# Reading a minibinder interface on a cupin protein

Target, a cupin domain-containing protein from Thiomicrorhabdus: MSRNNLFKALGNAPEFGPHTENFFEKGRVRVDFYKPGEVDEMKKNKHDTLFFVTSGDGYVFNNGKQHPVEKGEVVFVKAGKDHKFFNFSLDFTTWIVHLK

Starting minibinder, 77 residues: SRKERLKILKIFLEILSDFVEDLEKEGENSEDVQEGKNLIKYIKEVRKNGKVESKEGIIDIGQAVIQYLIKADKDNQ

Here is the predicted structure of the unmutated complex.
């Protein structure tokens, strides 16, 4: 059984962000592990993006709508749309899948 | 929502299909190719049955896809 890359990513992450670590990049797909800093800035991605919440909880703003998120939730953000996480726990982390 | 979960499953299939196809073309590790094909088959079956996995089921599939991509890439690089 292969080693769990989530445990590796969590072990590499500092107690406080921001922190991004790339785990995969081939073809049009990039996978990063992300821990936001105290404030996650509003931003637009050039490409469609999936966020997989791996730890903690918080809220996401996504293209004018917002809702809570917690470990186990997936958020799809369409290319060019504003998004950010906010009011999140200290241990909040997510995989980011960029679909170039 | 059910609509979003179906969209996410379609995205996973596209990602896996492209990656496994590239592995096959390169003549890479046959175990990683087969594992990728097994994941694709499983996700297709979930979609075919018309059942949308629970929130927990979708995260399990997503995590499996991410783990597979990272492992298979390392095995072949």
């Amino acid at each position: 059984m292969s080693r769990n890359n989530l445990f590796k990513a969590l072990g590499n992450a500092p107690e406080f962000g921001p922190h991004t670590e790339n785990f995969f990049e081939k073809g049009r797909v990039r996978v990063d592990f992300y821990k936001p800093g105290e404030v996650d800035e509003m931003k637009k991605n050039k490409h469609d993006t999936l966020f997989f919440v791996t730890s903690g909880d918080g809220y996401v703003f996504n293209n004018g709508k917002q809702h809570p998120v917690e470990k186990g939730e997936v958020v799809f953000v369409k290319a060019g749309k504003d998004h950010k996480f906010f009011n999140f726990s200290l241990d909040f982390t997510t995989w980011i899948v960029h679909l170039k | 929502s059910r609509k979003e979960r179906l969209k996410i499953l379609k995205i996973f299939l596209e990602i896996l299909s492209d990656f496994v196809e590239d592995l096959e073309k390169e003549g890479e590790n046959s175990e990683d190719v087969q594992e990728g094909k097994n994941l694709i088959k499983y996700i297709k079956e979930v979609r075919k049955n018309g059942k949308v996995e629970s929130k927990e089921g979708i995260i399990d599939i997503g995590q499996a896809v991410i783990q597979y991509l990272i492992k298979a890439d390392k095995d072949n690089q």

The site is a largely hydrophobic face of the target's strands, including Phe24, Phe52, Val74, Phe76 and Trp95, bordered by a helix bearing Asn5 and Leu6. The binder meets it with helices 1 and 3.

All structures and outcomes here are model predictions, not experimental results. Each variant is built on and compared with the parent sequence, the best design so far. Its replacements, always in the binder, are dropped unless it becomes the new parent.

## 1. F19L/K74M

Is binding tighter or looser after F19L/K74M?

Prediction: Much looser. In helix 1, Phe19 lies against target Phe24 and Lys26, whereas leucine keeps only Lys26. In helix 3, Met74 removes a positive charge near target Lys8, but binder Gln67 loses its hydrogen bond to the target's Asn5 backbone. The lost aromatic pairing may outweigh any relief from repulsion.

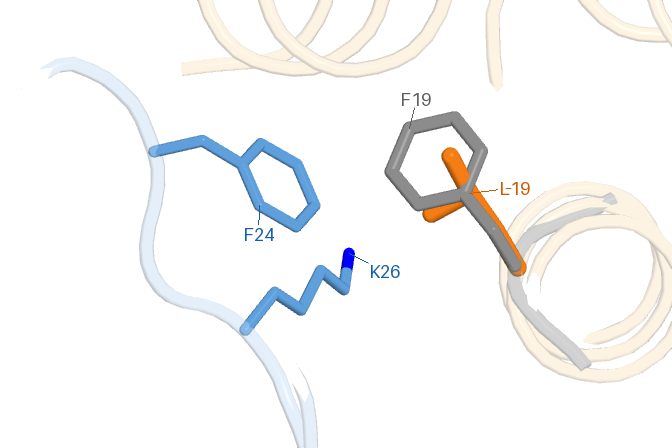
F19L beside target Phe24 and Lys26, with the old side chain gray, the new one orange and target residues blue. Throughout, dashed lines are the polar contacts of just the one model drawn; the discussion ignores those that don't recur across predictions.

## 2. I58L/L69I

Would I58L/L69I make the binder hold on more firmly?

Prediction: No, far less firmly. In helix 3, Ile58 grazes target Val74 and Leu69 rests on target Phe24. Both replacements move a side-chain branch, which could upset packing, but the variant has no reliable pose to show how.

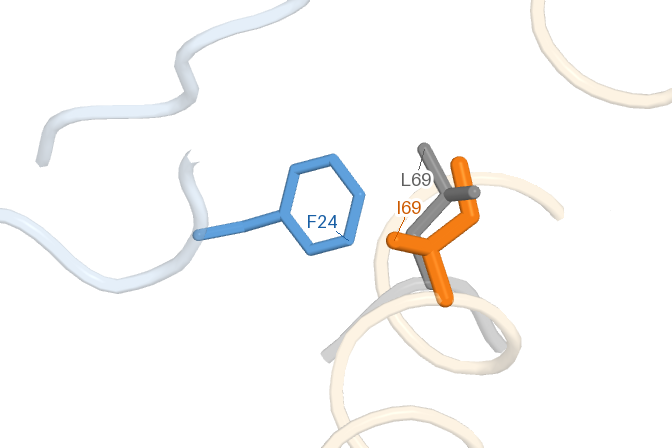
L69I near target Phe24, with the variant overlaid on the parent's pose.

## 3. E26T/I58T/D73E

Is the binder worse than the parent sequence after E26T/I58T/D73E?

Prediction: Yes, much worse. Glu73 in helix 3 stays on target Phe24 and adds a salt bridge to target Lys26. However, the threonines give up light contacts with target Lys26 and Val74, and binder Gln67 leaves target Asn5. The new bridge apparently cannot compensate.

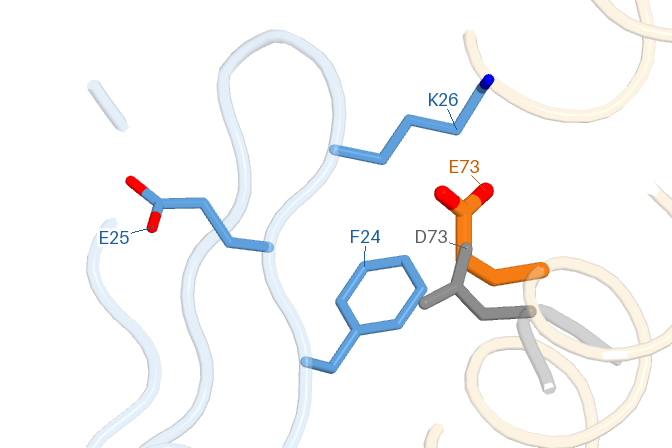
D73E beside target Phe24, Glu25 and Lys26.

## 4. E4F/I59F/Q63H

Is binding lost with E4F/I59F/Q63H?

Prediction: No, it is gained, and this variant becomes the parent sequence. Glu4 in helix 1 has no lasting partner, while Phe4 covers target Val74 and Phe76. In helix 3, Phe59 keeps isoleucine's contacts with target Phe52 and Gly72 and extends to Val53, Thr54, Glu73 and Val74. His63 only brushes target Phe52 and Trp95. Burying more hydrophobic surface plausibly helps, though no replacement can be credited alone.

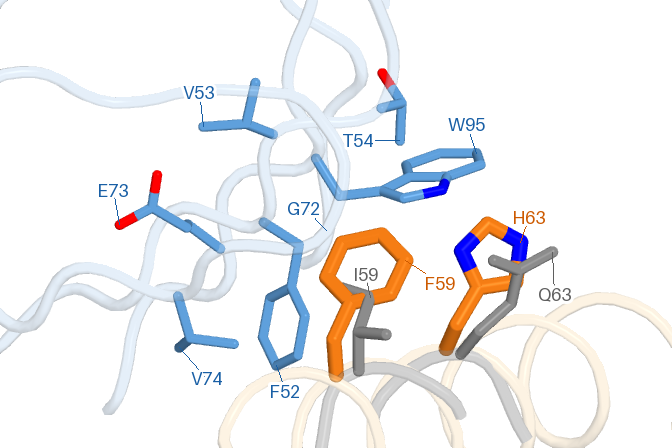
I59F and Q63H among target Phe52, Val53, Thr54, Gly72, Glu73, Val74 and Trp95.

## 5. F59Y/I66A/L69P

After F59Y/I66A/L69P, does binding go down?

Prediction: Yes, steeply, and no dependable pose emerges. Tyrosine adds a hydroxyl to the ring on target Phe52, alanine shortens the side chain that meets target Phe52, Trp95 and Val97, and proline may kink helix 3 beside target Phe24. Any of these could be responsible.

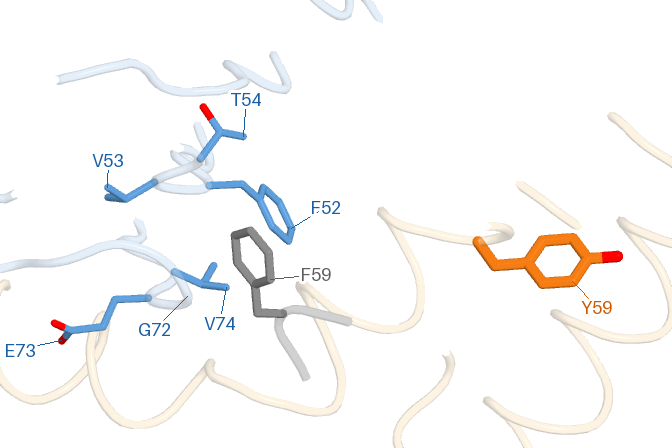
F59Y near target Phe52, Thr54 and Val74, with the variant overlaid on the parent's pose.

## 6. K55V/I66L/L69F

Does K55V/I66L/L69F tighten or loosen binding?

Prediction: It loosens it greatly, and the binder shifts position. Val55, in a loop, cannot keep lysine's salt bridge to target Glu73. Leu66 and Phe69 lose their predecessors' hold on the target's aromatic residues. Both remain hydrophobic, which suggests that shape matters here too.

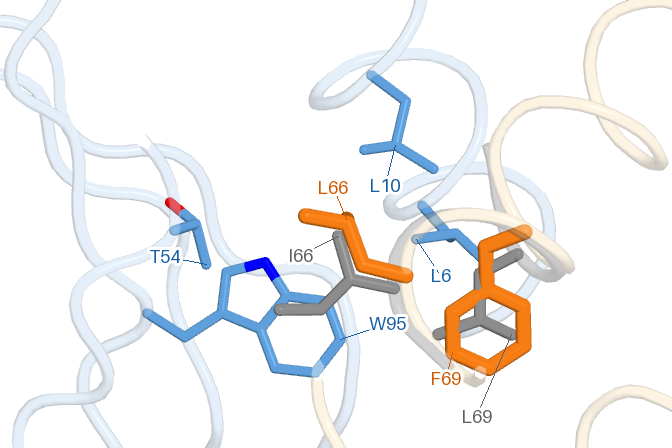
I66L and L69F with target Leu6, Leu10, Thr54 and Trp95, the parent overlaid on the new pose.

## 7. F12I/E56M

With F12I/E56M, would the binder grip the target more firmly?

Prediction: Yes, more firmly, making this the new parent sequence. Phe12 in helix 1 sits on target Leu50 and Phe52, while isoleucine just skims Phe52. Met56, in the loop, drops glutamate's faint contact with target Gly72. Binder Ile8 and Ile58 now settle on target Val74, and Ile11 on target Phe76, although Ile8 leaves target Leu50 and the Lys55 salt bridge goes. A smaller residue 12 may let its neighbors seat better, but Met56 could also contribute.

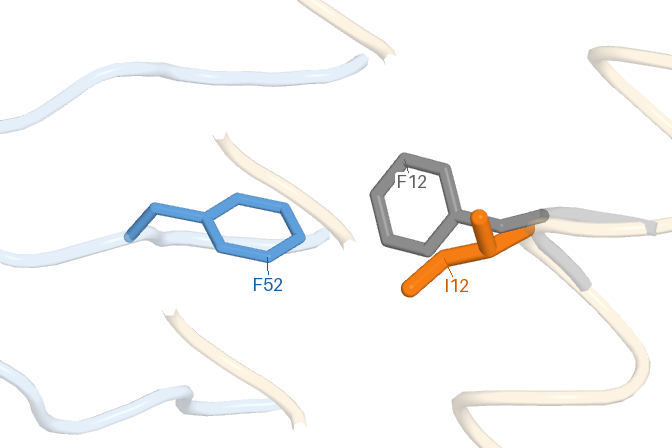
F12I beside target Phe52, with the parent overlaid on the new pose.

## 8. K7F/Q67L

Does K7F/Q67L make a worse binder than the parent sequence?

Prediction: No, it binds about the same. Phe7 in helix 1 lies on target Phe76, as lysine does. Leu67 gives up glutamine's hydrogen bonds to target Asn5 and only grazes target Trp95. Those bonds seem dispensable, unless Phe7 offsets their loss.

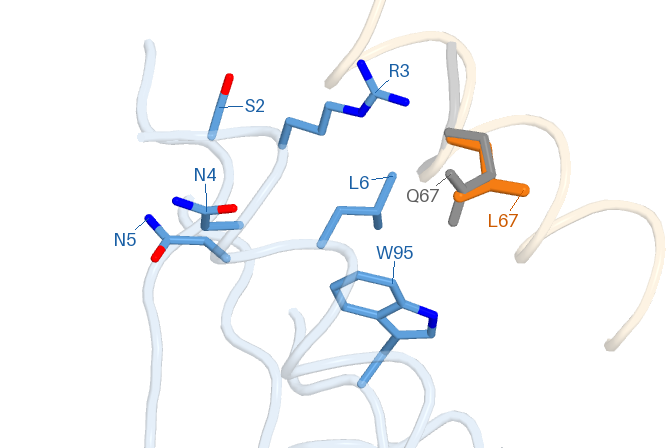
Q67L near target Asn5, Leu6 and Trp95.

## 9. G62L/Q67L

Does G62L/Q67L cost binding?

Prediction: Yes, a great deal. Gly62 in helix 3 scarcely meets target Phe52, while leucine presses against it. Binder Lys7 and Ile11 come off target Phe76, and Ile58 off target Val74. Since Leu67, again without the Asn5 bonds, is tolerated in variant 8, suspicion falls on Leu62.

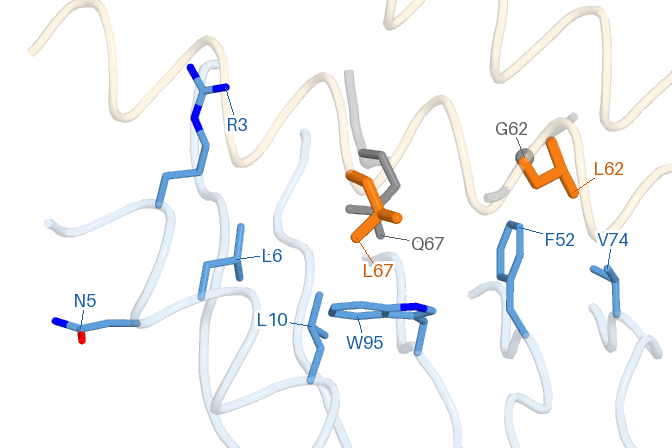
G62L and Q67L with target Asn5, Leu10, Phe52, Val74 and Trp95.

## 10. G62L/Q77N

Does binding drop after G62L/Q77N?

Prediction: Yes, sharply. The binder's terminal residue 77 has no stable target contact either way. Leu62 reaches target Phe52 and Val74, but binder Ile58 and Phe59 lose Val74, and Ile11 loses target Phe76. The added bulk seems to displace its neighbors.

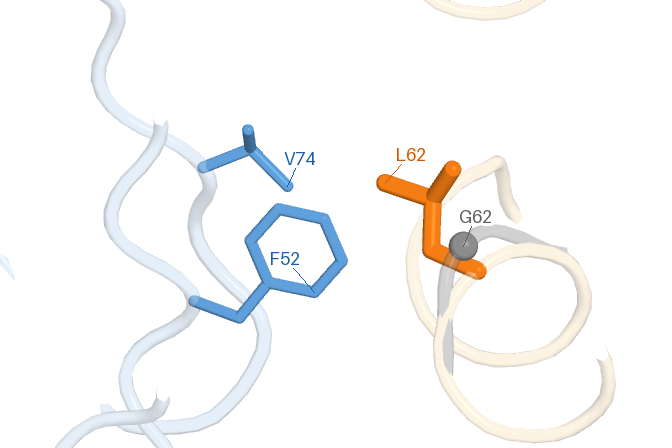
G62L beside target Phe52 and Val74.

## 11. I8L/G62L

Is binding tighter or looser with I8L/G62L?

Prediction: Far looser. Leu8 in helix 1 keeps target Val74 and adds Leu50, Leu62 meets target Phe52, and binder Lys55 regains its salt bridge. Yet binder Lys7 and Ile11 leave target Phe76, and Ile15 leaves target Leu99. Local gains appear not to repay a poorer fit along helix 1.

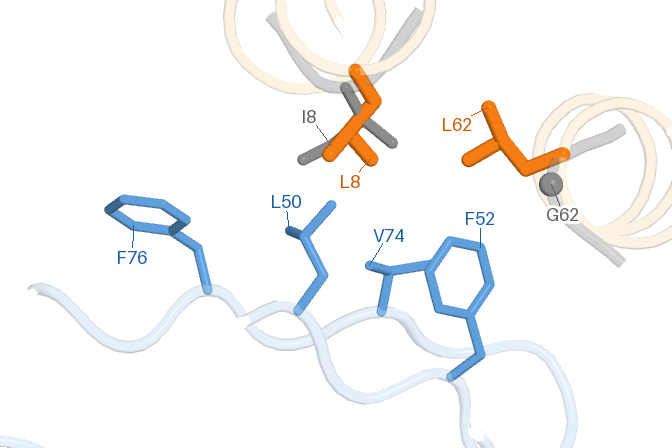
I8L and G62L among target Leu50, Phe52, Val74 and Phe76.

## 12. V33I/G62L

Would a binder carrying V33I/G62L hold the target more firmly?

Prediction: No, much less firmly. Residue 33, in helix 2, stays off the target before and after. Leu62 contacts target Phe52 and Val74, while binder Ile8, Ile58 and Phe59 all lose Val74. Leucine probably acts as a wedge where glycine allows a close approach.

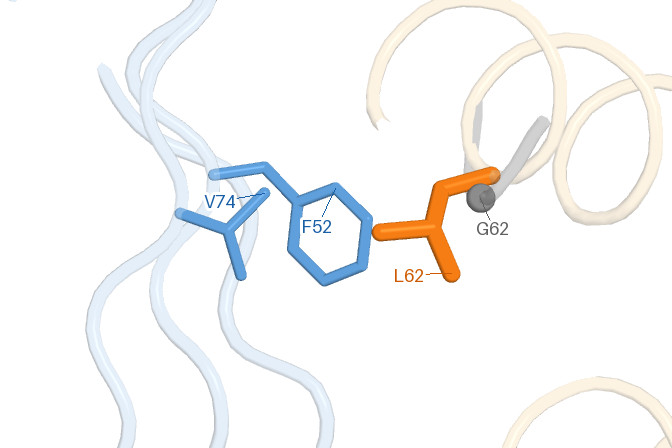
G62L with target Phe52 and Val74.

## 13. K7F/F59N

Is the binder worse than the parent sequence with K7F/F59N?

Prediction: No, it is about equal. Phe7 again keeps target Phe76. Asn59 still touches target Phe52, Gly72 and Val74, and hydrogen-bonds to the backbone of target Val53 and Glu73. These bonds may make up for the missing ring, so position 59 need not be aromatic in this setting.

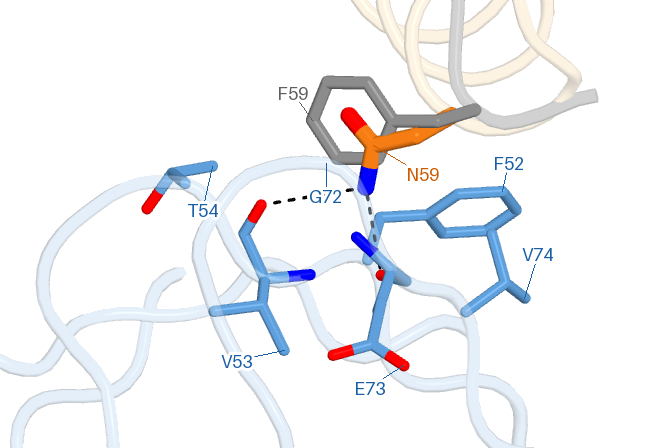
F59N among target Phe52, Val53, Thr54, Gly72, Glu73 and Val74.

## 14. K7R/E26I

Is binding lost with K7R/E26I?

Prediction: No, it is preserved. Arginine, like lysine, can lay its long side chain on target Phe76. Ile26 in helix 1 gives up the salt bridge that the parent's glutamate makes with target Lys26, which suggests that this pair adds little.

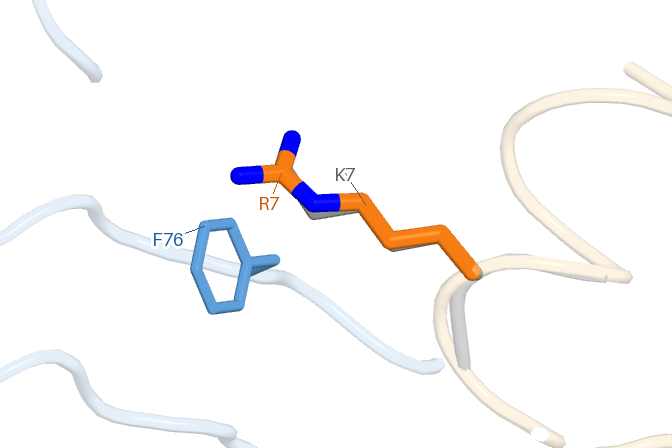
K7R beside target Phe76.

## 15. F4S/I66M/I70M

After F4S/I66M/I70M, does binding fall?

Prediction: Yes, a long way. Ser4 abandons target Val74 and Phe76. Met66 keeps target Trp95 and Val97 but loses Phe52, and Met70 trades target Asn5 and Trp95 for Leu6 and Phe24 while keeping Phe23. Binder His63 also loses its hydrogen bond to Trp95. Packing changes on both helices, so the cause cannot be narrowed to one.

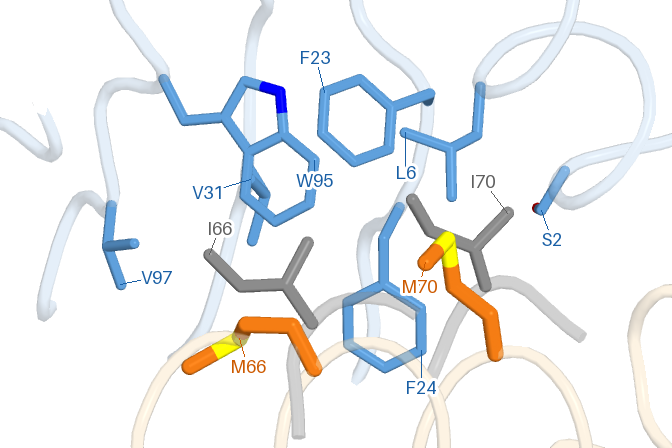
I66M and I70M near target Leu6, Phe23, Phe24, Trp95 and Val97.

## 16. E26N/E35D/I70V

Does E26N/E35D/I70V make binding tighter or looser?

Prediction: Neither, really. Asn26 drops the salt bridge to target Lys26, and residue 35 in helix 2 remains out of contact. The shorter Val70 loses target Asn5 and Trp95 but keeps Phe23, which may be enough for this position.

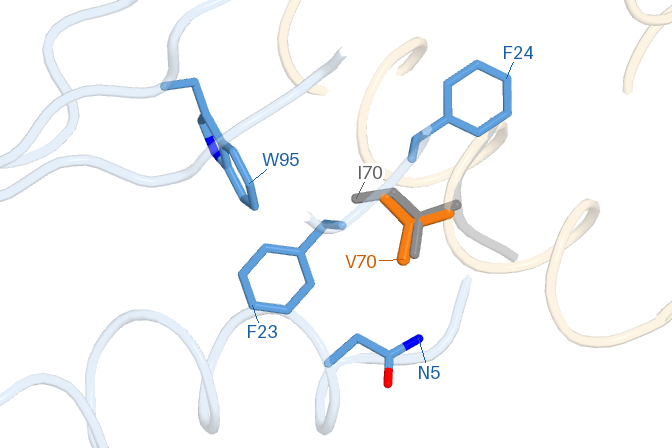
I70V near target Asn5, Phe23, Phe24 and Trp95.

## 17. H63I/Q67Y/K74L

Would H63I/Q67Y/K74L give a firmer hold?

Prediction: No, about as firm as before. Ile63 loses histidine's packing on target Leu6 and Trp95 and its hydrogen bond to Trp95. Tyr67 leaves target Asn5 and covers Leu6 and Trp95 instead, perhaps compensating. Leu74 removes the charge near target Lys8 and touches target Met1.

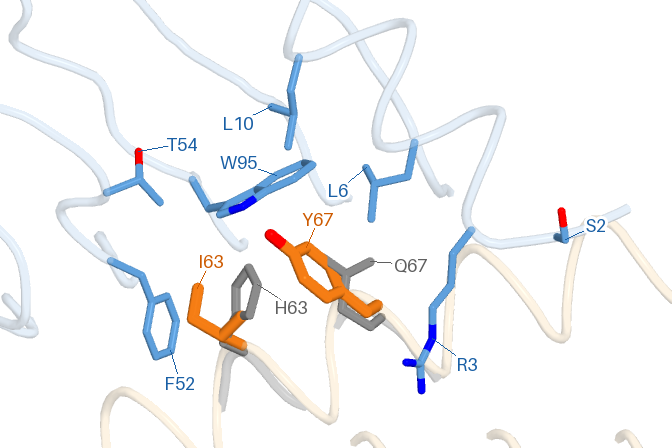
H63I and Q67Y near target Leu6, Phe52, Thr54 and Trp95.

## 18. I58V/A64K/K74R

Does I58V/A64K/K74R leave the binder worse than the parent sequence?

Prediction: No, it binds much the same. Val58 has a lighter touch on target Val74 than isoleucine, and residue 64 has no regular partner either way. Arg74 brushes target Asn5 and no longer sits close to target Lys8. These modest helix 3 changes seem to spare the main packing.

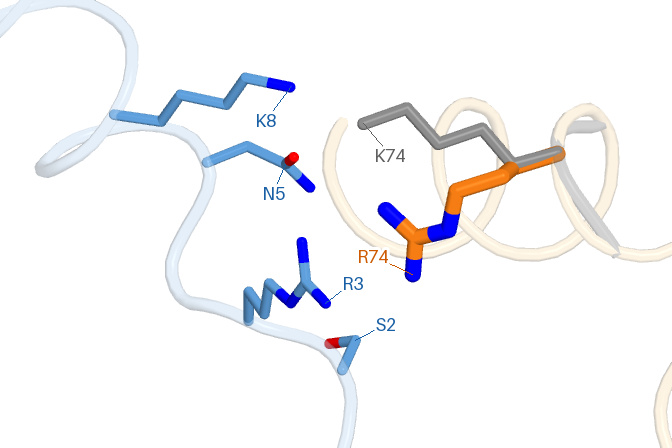
K74R near target Ser2, Arg3, Asn5 and Lys8.

## 19. G62L/K74R

Is binding lost with G62L/K74R?

Prediction: Yes, it declines severely. Arg74 keeps a positive charge near target Lys8, as lysine does. Leu62 lies on target Phe52 and Val74, while binder Ile58 and Phe59 lose Val74 and Ile11 loses target Phe76. Leu62 is never tested alone, but every variant carrying it fares far worse, making it the likely cause.

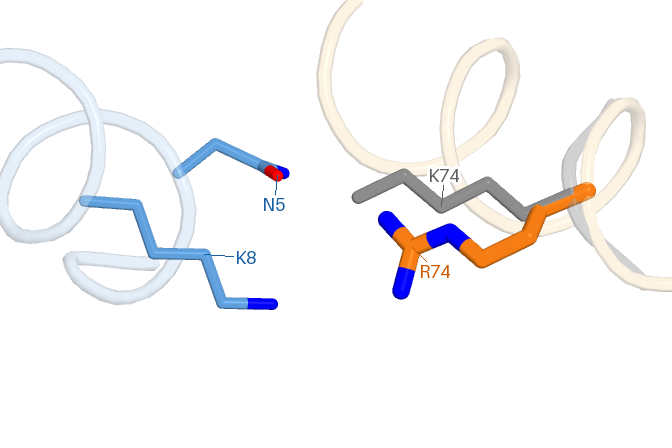
K74R beside target Asn5 and Lys8.

## What this target wants from a binder

The best design is variant 7, which carries E4F/F12I/E56M/I59F/Q63H. It has a confidently modelled interface and is predicted to bind far better than the starting design.

Final sequence: SRKFRLKILKIILEILSDFVEDLEKEGENSEDVQEGKNLIKYIKEVRKNGKVESKMGIFDIGHAVIQYLIKADKDNQ

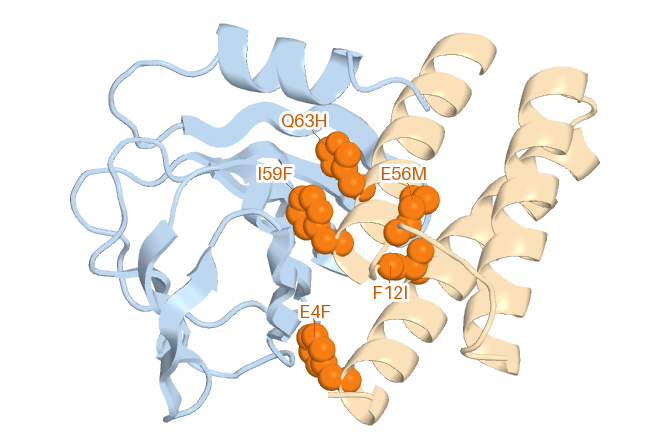
The final complex, with the target pale blue, the binder pale orange and side chains that differ from the start as orange spheres.

The predictions favor hydrophobic side chains that fit closely against the target's strands. On binder helix 1, Phe4, Ile8, Ile11 and Ile15 cover target Val74, Phe76, Leu99 and Val29, and Phe19 meets target Phe24. At position 12, isoleucine appears preferable to phenylalanine. On helix 3, Phe59 and Ile66 flank target Phe52, with Ile66 also on Trp95, while Leu69 holds target Phe24 and Ile70 holds Phe23. Replacements come in groups, so individual roles remain inferences.

Other positions allow a choice. Binder position 7 accepts lysine, arginine or phenylalanine, 58 and 70 accept valine, and 59 accepts an asparagine that bonds to the target's backbone. The polar contacts of binder Glu26, His63 and Gln67 can be exchanged or lost with little predicted change.

The clearest thing to avoid is bulk at binder position 62, where the predictions favor glycine over leucine facing target Phe52. They also favor keeping Phe4, Phe19, Ile66 and Leu69, since every variant that replaces one of these is predicted to bind far worse. A new contact seems worthwhile only when the surrounding packing survives it.